User: The target is a cytosolic protein from an unclassified Geobacillus, with this sequence: MEEQLLQFLADEPKWVVRALKLEVEKLERIHHRSDTETWAKIEELVHENSMRYFSFEDGKMFIEVASRLLKDVE

The starting nanobody, numbered sequentially along its chain, is: QVQLQESGGGLVQAGGSLRLSCAASGTFYIFNVMGWYRQAPGKERELVAGITSDGITNYADSVKSRFTISRDNAKNTVYLQMNSLKPEDTAVYYCAAYLVANGIKKYWGQGTQVTVSS

The predicted pose of the binder on its target:
């Protein structure tokens, strides 16, 4: 997960990386307040695009990694 | 799979306007960054305009004040209004979307040709 995300971010324009940081922060807020209705939509989206089930715990793990990698992005 | 479908390209004289549309399928409207790239012959693909899910925008310096990106989340659609077109805007325009969910995934449309004649 971490290595693949680093490689992806290295190839993108600066503004895109900043925009993705904002989206991860939004996802973190949804997760932190346990908004289960919105999280159900996220699970549906992930399942449609990956054929994998994306749990609330999987979301926590992704958010933690992504937030760390994006911490210093302005 | 997310699919992006572009429309609105064509031939226009310098000074004219075009509006590009890009429709996304599925439950795409949440947690995404969308944008328009363009690629002219012999050049690399460049970001022209981008928009976050909350409507925060950015533009390449070469198109500022002439181009406007917007989105309609109810229709899963992003638009690029292109005014005061110049021959140097001639390119294939590609819609792109970045889905932020278990990982970050990038999706491309097939491209639409914009040709600006002098």
């Amino acid at each position: 997960m971490e290595e693949q995300l680093l490689q992806f971010l290295a190839d993108e324009p600066k503004w895109v990386v900043r925009a993705l940081k904002l989206e991860v922060e939004k996802l973190e807020r949804i997760h932190h307040r346990s908004d289960t209705e919105t999280w159900a939509k996220i699970e549906e989206l992930v399942h449609e695009n990956s054929m994998r089930y994306f749990s609330f715990e999987d979301g926590k793990m992704f958010i933690e990694v992504a937030s760390r990698l994006l911490k210093d992005v302005e | 799979q997310v699919q992006l479908q572009e429309s609105g390209g064509g031939l226009v004289q310098a000074g004219g306007s075009l509006r590009l549309s890009c429709a996304a399928s599925g439950t795409f409207y949440i947690f995404n960054v969308m944008g328009w790239y363009r690629q002219a012959p012999g050049k690399e693909r460049e970001l022209v305009a981008g928009i976050t899910s909350d409507g925060i925008t950015n533009y390449a310096d070469s198109v500022k004040s002439r181009f406007t990106i917007s989105r309609d989340n109810a229709k899963n659609t992003v638009y690029l209004q292109m005014n005061s077109l110049k021959p140097e805007d001639t390119a294939v325009y590609y819609c792109a979307a970045y889905l932020v969910a278990n990982g970050i995934k990038k999706y491309w449309g097939q491209g639409t040709q914009v040709t600006v004649s002098s």

Reply: All structures and outcomes here are computed predictions, and real binding may differ.

User: Would F31N, I56T and A101G disrupt binding to the target?

Reply: No, they are predicted to enhance it, and this design becomes the parent sequence. In CDR1, F31 rests against target K26, L27, I30, T38 and I42, while the smaller N31 keeps only I42. T56 stays peripheral. In CDR3, G101 brushes target M51 and F54, binder V100 gains target L27, and binder K105 hydrogen-bonds to the target's N49 backbone. Smaller residues may let CDR3 settle closer, though no edit is isolated.

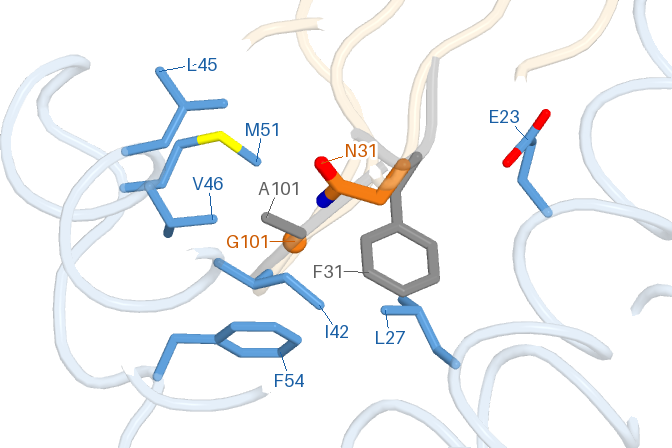
F31N and A101G near target L27, I42, V46 and F54, with old side chains gray, new ones orange and target residues blue. Throughout, dashed lines are the polar contacts of just the one model drawn; the discussion ignores those that don't recur across predictions.

User: In the model, do D54E and G101L tighten or loosen the complex?

Reply: They loosen the modelled complex, so the parent sequence stays. In CDR2, E54 trades a salt bridge with target K26 for one with R29. L101 packs against target L45, V46 and M51, but binder L99 loses target M51 and binder V100 loses target L27. The leucine may displace its neighbors.

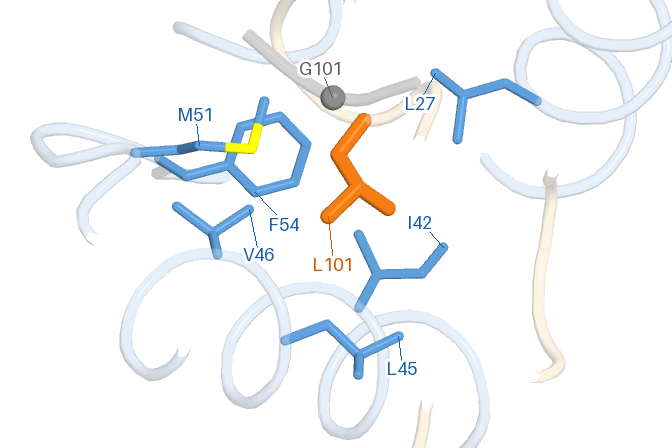
G101L with target L27, L45, V46 and M51.

User: Are F28L and K105S expected to be affinity-enhancing or affinity-reducing?

Reply: Enhancing, by the prediction, and both are carried forward. Binder position 28 goes from grazing target L45 to no stable contact. S105 gives up the lysine's contacts with target N49 and M51 and hydrogen-bonds to R52, as do the backbones of binder G101 and N102. A small, neutral hydroxyl plausibly suits that arginine better than another positive charge.

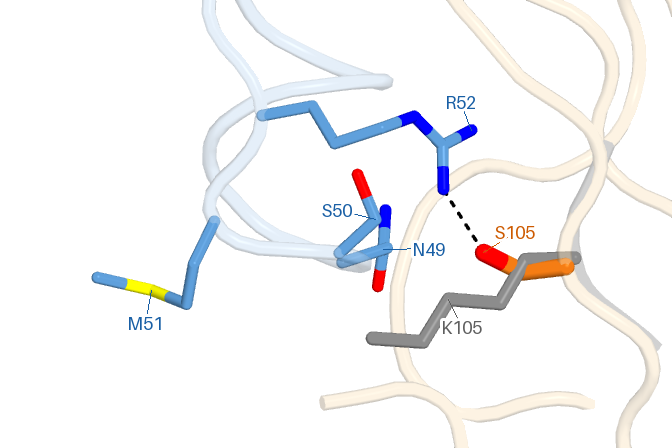
K105S with target N49, M51 and R52.

User: Would Y29G, I30Y and N58Y make the binder better?

Reply: Probably not; predicted binding is about the same, and they are not kept. G29 only skims target L45. Y30 keeps target I42, adds T38 and K41, and makes a backbone hydrogen bond to K26. Y58 lies against target W15, as N58 does. The wider CDR1 contact brings no net gain.

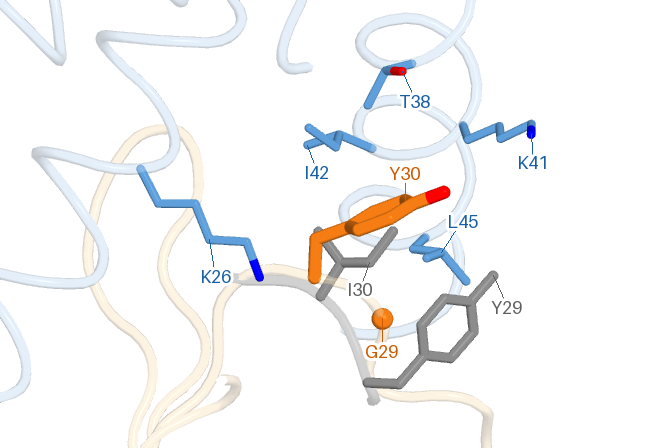
I30Y and Y29G with target K26, K41, I42 and L45.

User: What are N32D, N58Y and G101L likely to do to binding?

Reply: They are predicted to diminish it greatly, so the parent sequence stands. D32 remains at the fringe of target E23, now with a like charge, and Y58 again meets target W15. L101 touches target V46 but loses glycine's backbone bond to R52, while binder N102 loses its bonds to target R52 and Y53. Crowding in CDR3 and acid repulsion could both contribute.

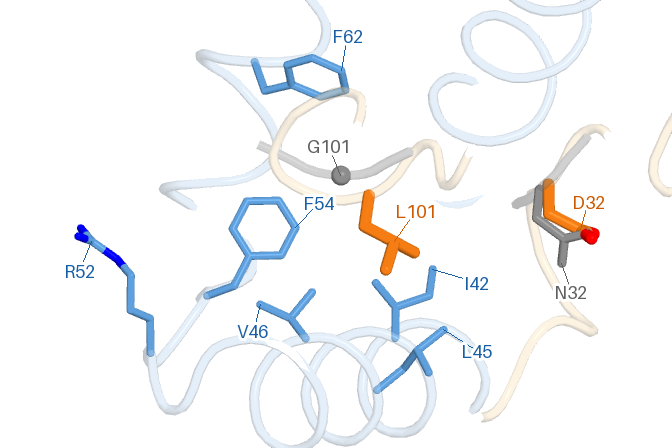
G101L and N32D with target V46, R52 and F54.

User: Would V100F, G103V and I104M disrupt binding?

Reply: Yes, binding is predicted to weaken, and they are dropped. V100 sits against target L27 and F62, whereas F100 lies against F8, L20 and E23. V103 leans on target R52, and M104 keeps isoleucine's hydrophobic partners while adding target Q4 and F62. Binder residues 101 and 102 lose their backbone bonds to target R52, suggesting that the extra bulk shifts the loop.

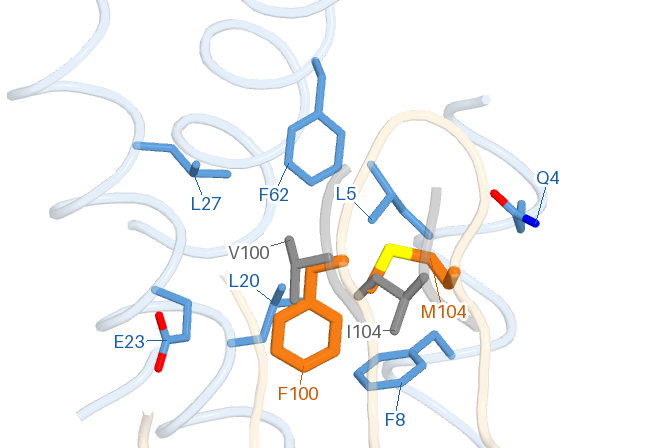
I104M and V100F with target F8, L20, L27 and F62.

User: Do G101A and N102G tighten or loosen the modelled complex?

Reply: They loosen it in the model, so the parent sequence stays. Both positions lose their hydrogen bonds to target R52, and G102 also gives up the target's Y53 backbone and firm packing on F54. Binder S105 lets go of target R52 too. The loop tip may need glycine's freedom at 101, a side chain at 102, or both.

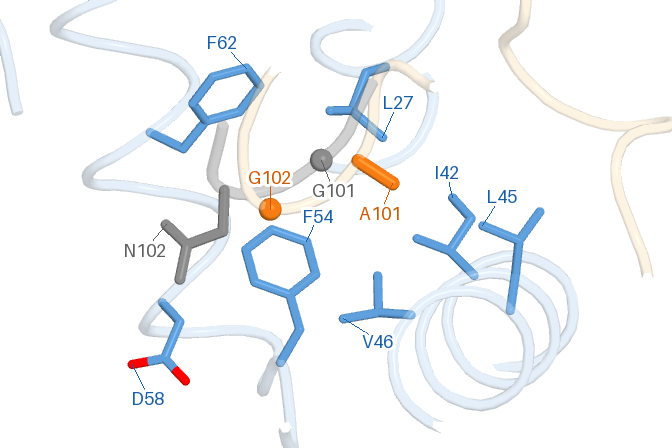
N102G and G101A with target I42, V46 and F54.

User: Are S53E, I104D and Y107F expected to raise or lower affinity?

Reply: They are expected to lower it sharply, and none is kept. No reliable bound arrangement emerges, so only the old contacts offer clues. S53 hydrogen-bonds to target E23 and K26, and glutamate there could repel E23. I104 nestles against target L5, F8 and L20, a greasy patch ill suited to aspartate. Y107 bonds to the target's N49 backbone, and phenylalanine lacks its hydroxyl.

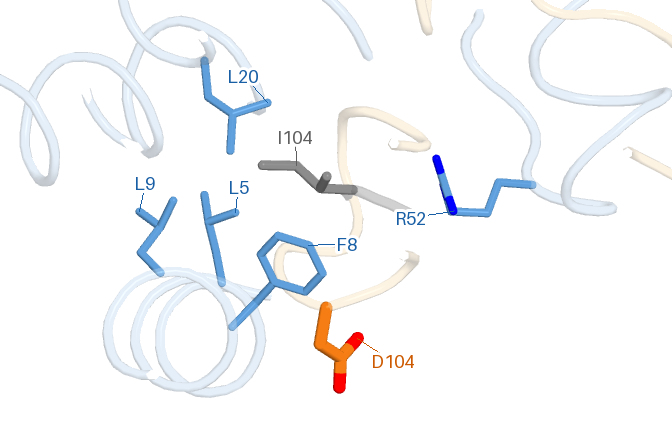
I104D, laid onto the parent sequence's pose, with target L5, F8 and L20.

User: Would N58D and N102D improve the binder?

Reply: Probably not; predicted binding is worse, and both are discarded. Binder D58 still touches target W15. D102 retains target R52 and F54 but loses the bond to the Y53 backbone, perhaps because aspartate lacks asparagine's amide donor. No salt bridge with target R52 appears in exchange.

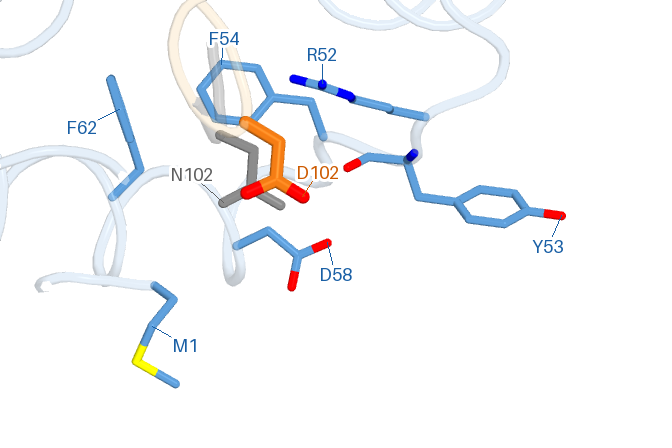
N102D with target R52, Y53 and F54.

User: What's the likely effect of G50L, G101V and G103R?

Reply: They are predicted to weaken binding, leaving the parent sequence in place. In CDR2, L50 presses on target W15 and V16, but binder V33 and T52 lose W15. V101 exchanges the backbone bond to target R52 for contact with I42 and V46, and R103 brings a positive charge close to R52. These glycines may provide room that the interface needs.

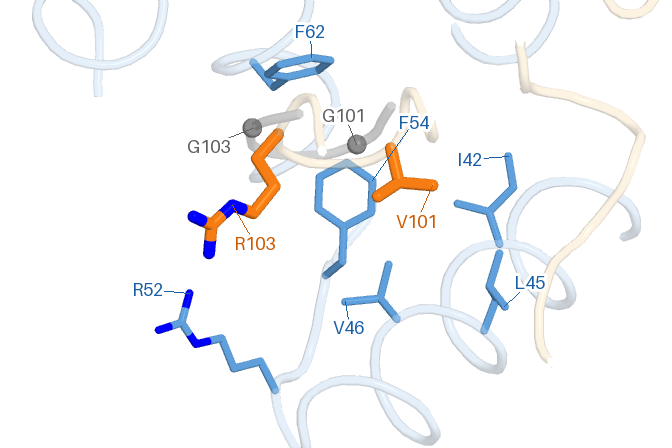
G101V and G103R with target I42, V46 and R52.

User: Would T52D, L99K and S105T disrupt binding?

Reply: Yes, severely in the prediction, so they are rejected. Binder T52 packs against target W15 and A19, which D52 hardly reaches. K99 turns a loose contact into packing on target V46, and T105 loses serine's bond to target R52 despite keeping a hydroxyl. Placing charges beside nonpolar surfaces may be part of the cost.

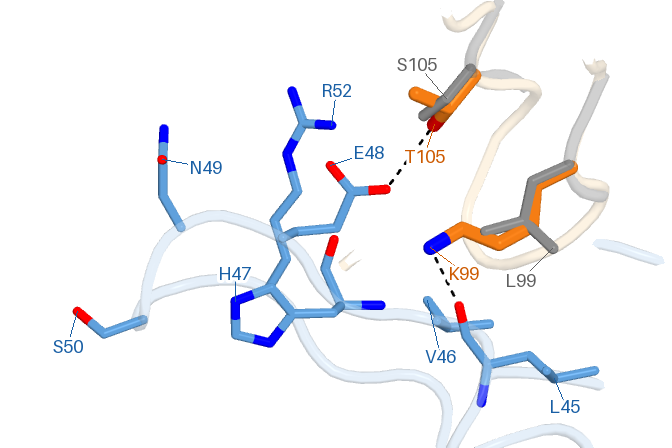
L99K and S105T with target V46, N49 and R52.

User: In the model, do N32M, T57N and N102R tighten or loosen the complex?

Reply: They loosen the computed complex and are not retained. M32 and N57 remain marginal, near target E23 and W15 respectively. R102 keeps target Y53 and F54 and gains a salt bridge to target D58, but sits close to the positive R52, which loses its bonds to binder residues 101, 102 and 105. Repulsion may outweigh the new bridge.

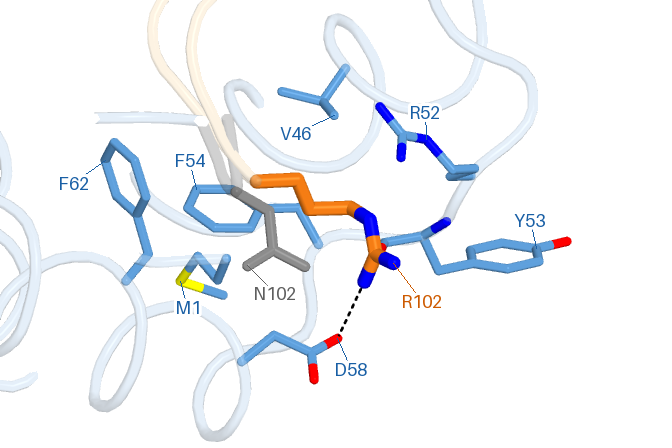
N102R with target R52, Y53, F54 and D58.

User: Are T27I, S53G and S105V expected to enhance or reduce affinity?

Reply: They are expected to reduce it, so the parent sequence holds. I27, like the threonine, only grazes target L45. G53 keeps the backbone bond to target E23 but loses the side-chain bonds to E23 and K26. V105 rests on target M51 instead of bonding to R52. Removing the serine hydroxyls is a plausible cause.

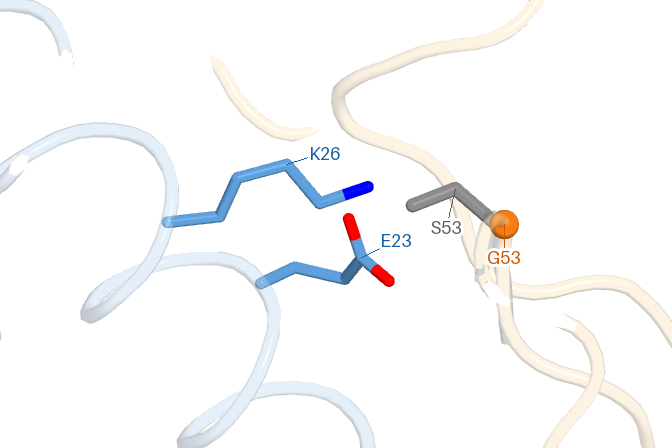
S53G with target E23 and K26.

User: Would N58Y, L99I and N102P make the binder better?

Reply: Probably, yes; predicted binding improves, and this becomes the parent sequence. Y58 keeps target W15, and I99 packs against target N49, which leucine only brushes. P102 rests on target R52 and F54, although the hydrogen bonds from binder residues 101 and 102 disappear. Binder T27 gains a backbone bond to target N49. Proline may stiffen the loop in a suitable shape, but the credit cannot be divided among the edits.

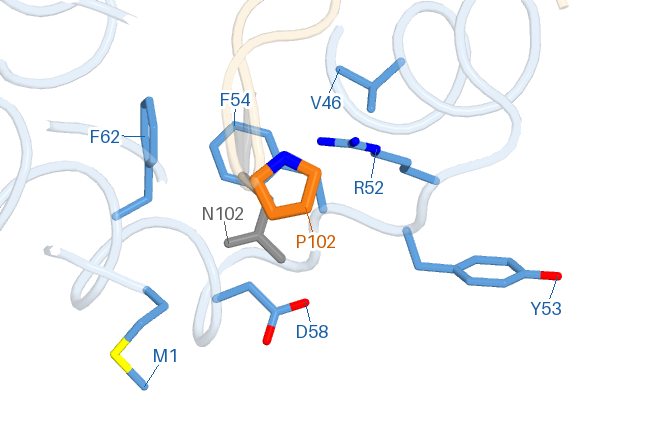
N102P with target R52, Y53 and F54.

User: What are L28Y and V100N likely to do to binding?

Reply: They are expected to diminish it substantially, and neither is kept. Binder position 28 goes from skimming target N49 to packing on L45, while binder T27 loses its bond to N49. N100 keeps target F62 but loses L27. A polar amide probably fits this hydrophobic site less well than valine.

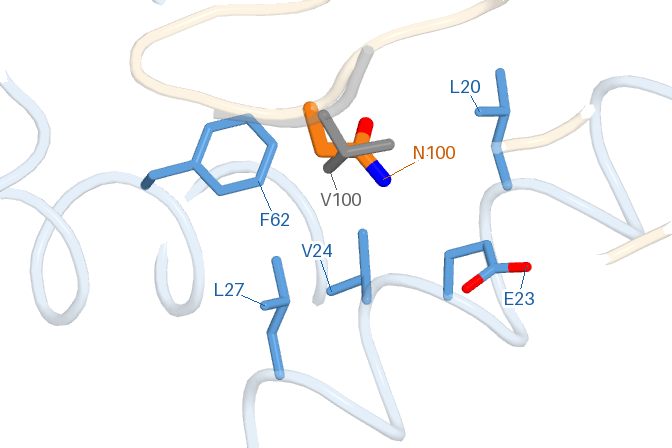
V100N with target L27 and F62.

User: Would P102Y and K106H disrupt binding?

Reply: Yes, the predicted loss is large, so the parent sequence stays. Y102 keeps target R52 and F54 and adds a hydrogen bond to R52. H106, shorter and mostly uncharged, loses lysine's salt bridge with target E12 and most of its contact with F8. That loss, or the loss of proline's rigidity, could explain the result.

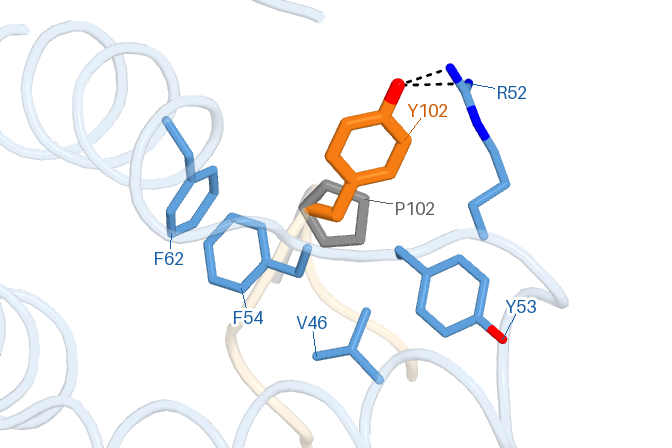
P102Y with target R52 and F54.

User: Which design is best overall, and what does this target want?

Reply: The best carries F28L, F31N, I56T, N58Y, L99I, A101G, N102P and K105S. It is predicted to bind far better than the starting nanobody, with a confidently modelled interface.

Its sequence is: QVQLQESGGGLVQAGGSLRLSCAASGTLYINNVMGWYRQAPGKERELVAGITSDGTTYYADSVKSRFTISRDNAKNTVYLQMNSLKPEDTAVYYCAAYIVGPGISKYWGQGTQVTVSS

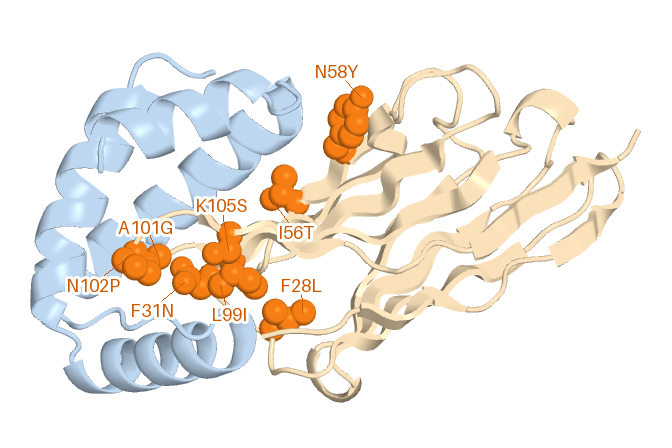
The whole final complex, with the target pale blue, the binder pale orange and side chains that differ from the start as orange spheres.

The predictions favor compact hydrophobic side chains in CDR3: binder V100 against target L27 and F62, and binder I104 against target L5, F8 and L20. Binder Y98 and K106 pair packing on target F8 with polar bonds to E12. Target W15 is covered by binder V33, L47, T52 and Y58, though Y58 also appears in unchanged and poorer designs.

The favored polar partners are binder S53 for target E23 and K26, binder D54 for K26, and binder S105 for target R52. At the CDR3 tip, the model prefers glycines at 101 and 103 flanking P102, which packs on target R52 and F54.

Since the edits come in groups, the warnings are inferences. The predictions argue against side chains at binder 101, positive charge near target R52, polar or charged residues on the hydrophobic patches, and loss of the binder's S53 and S105 hydroxyls or K106 charge. Extra bulk often adds contacts of its own while costing its neighbors theirs.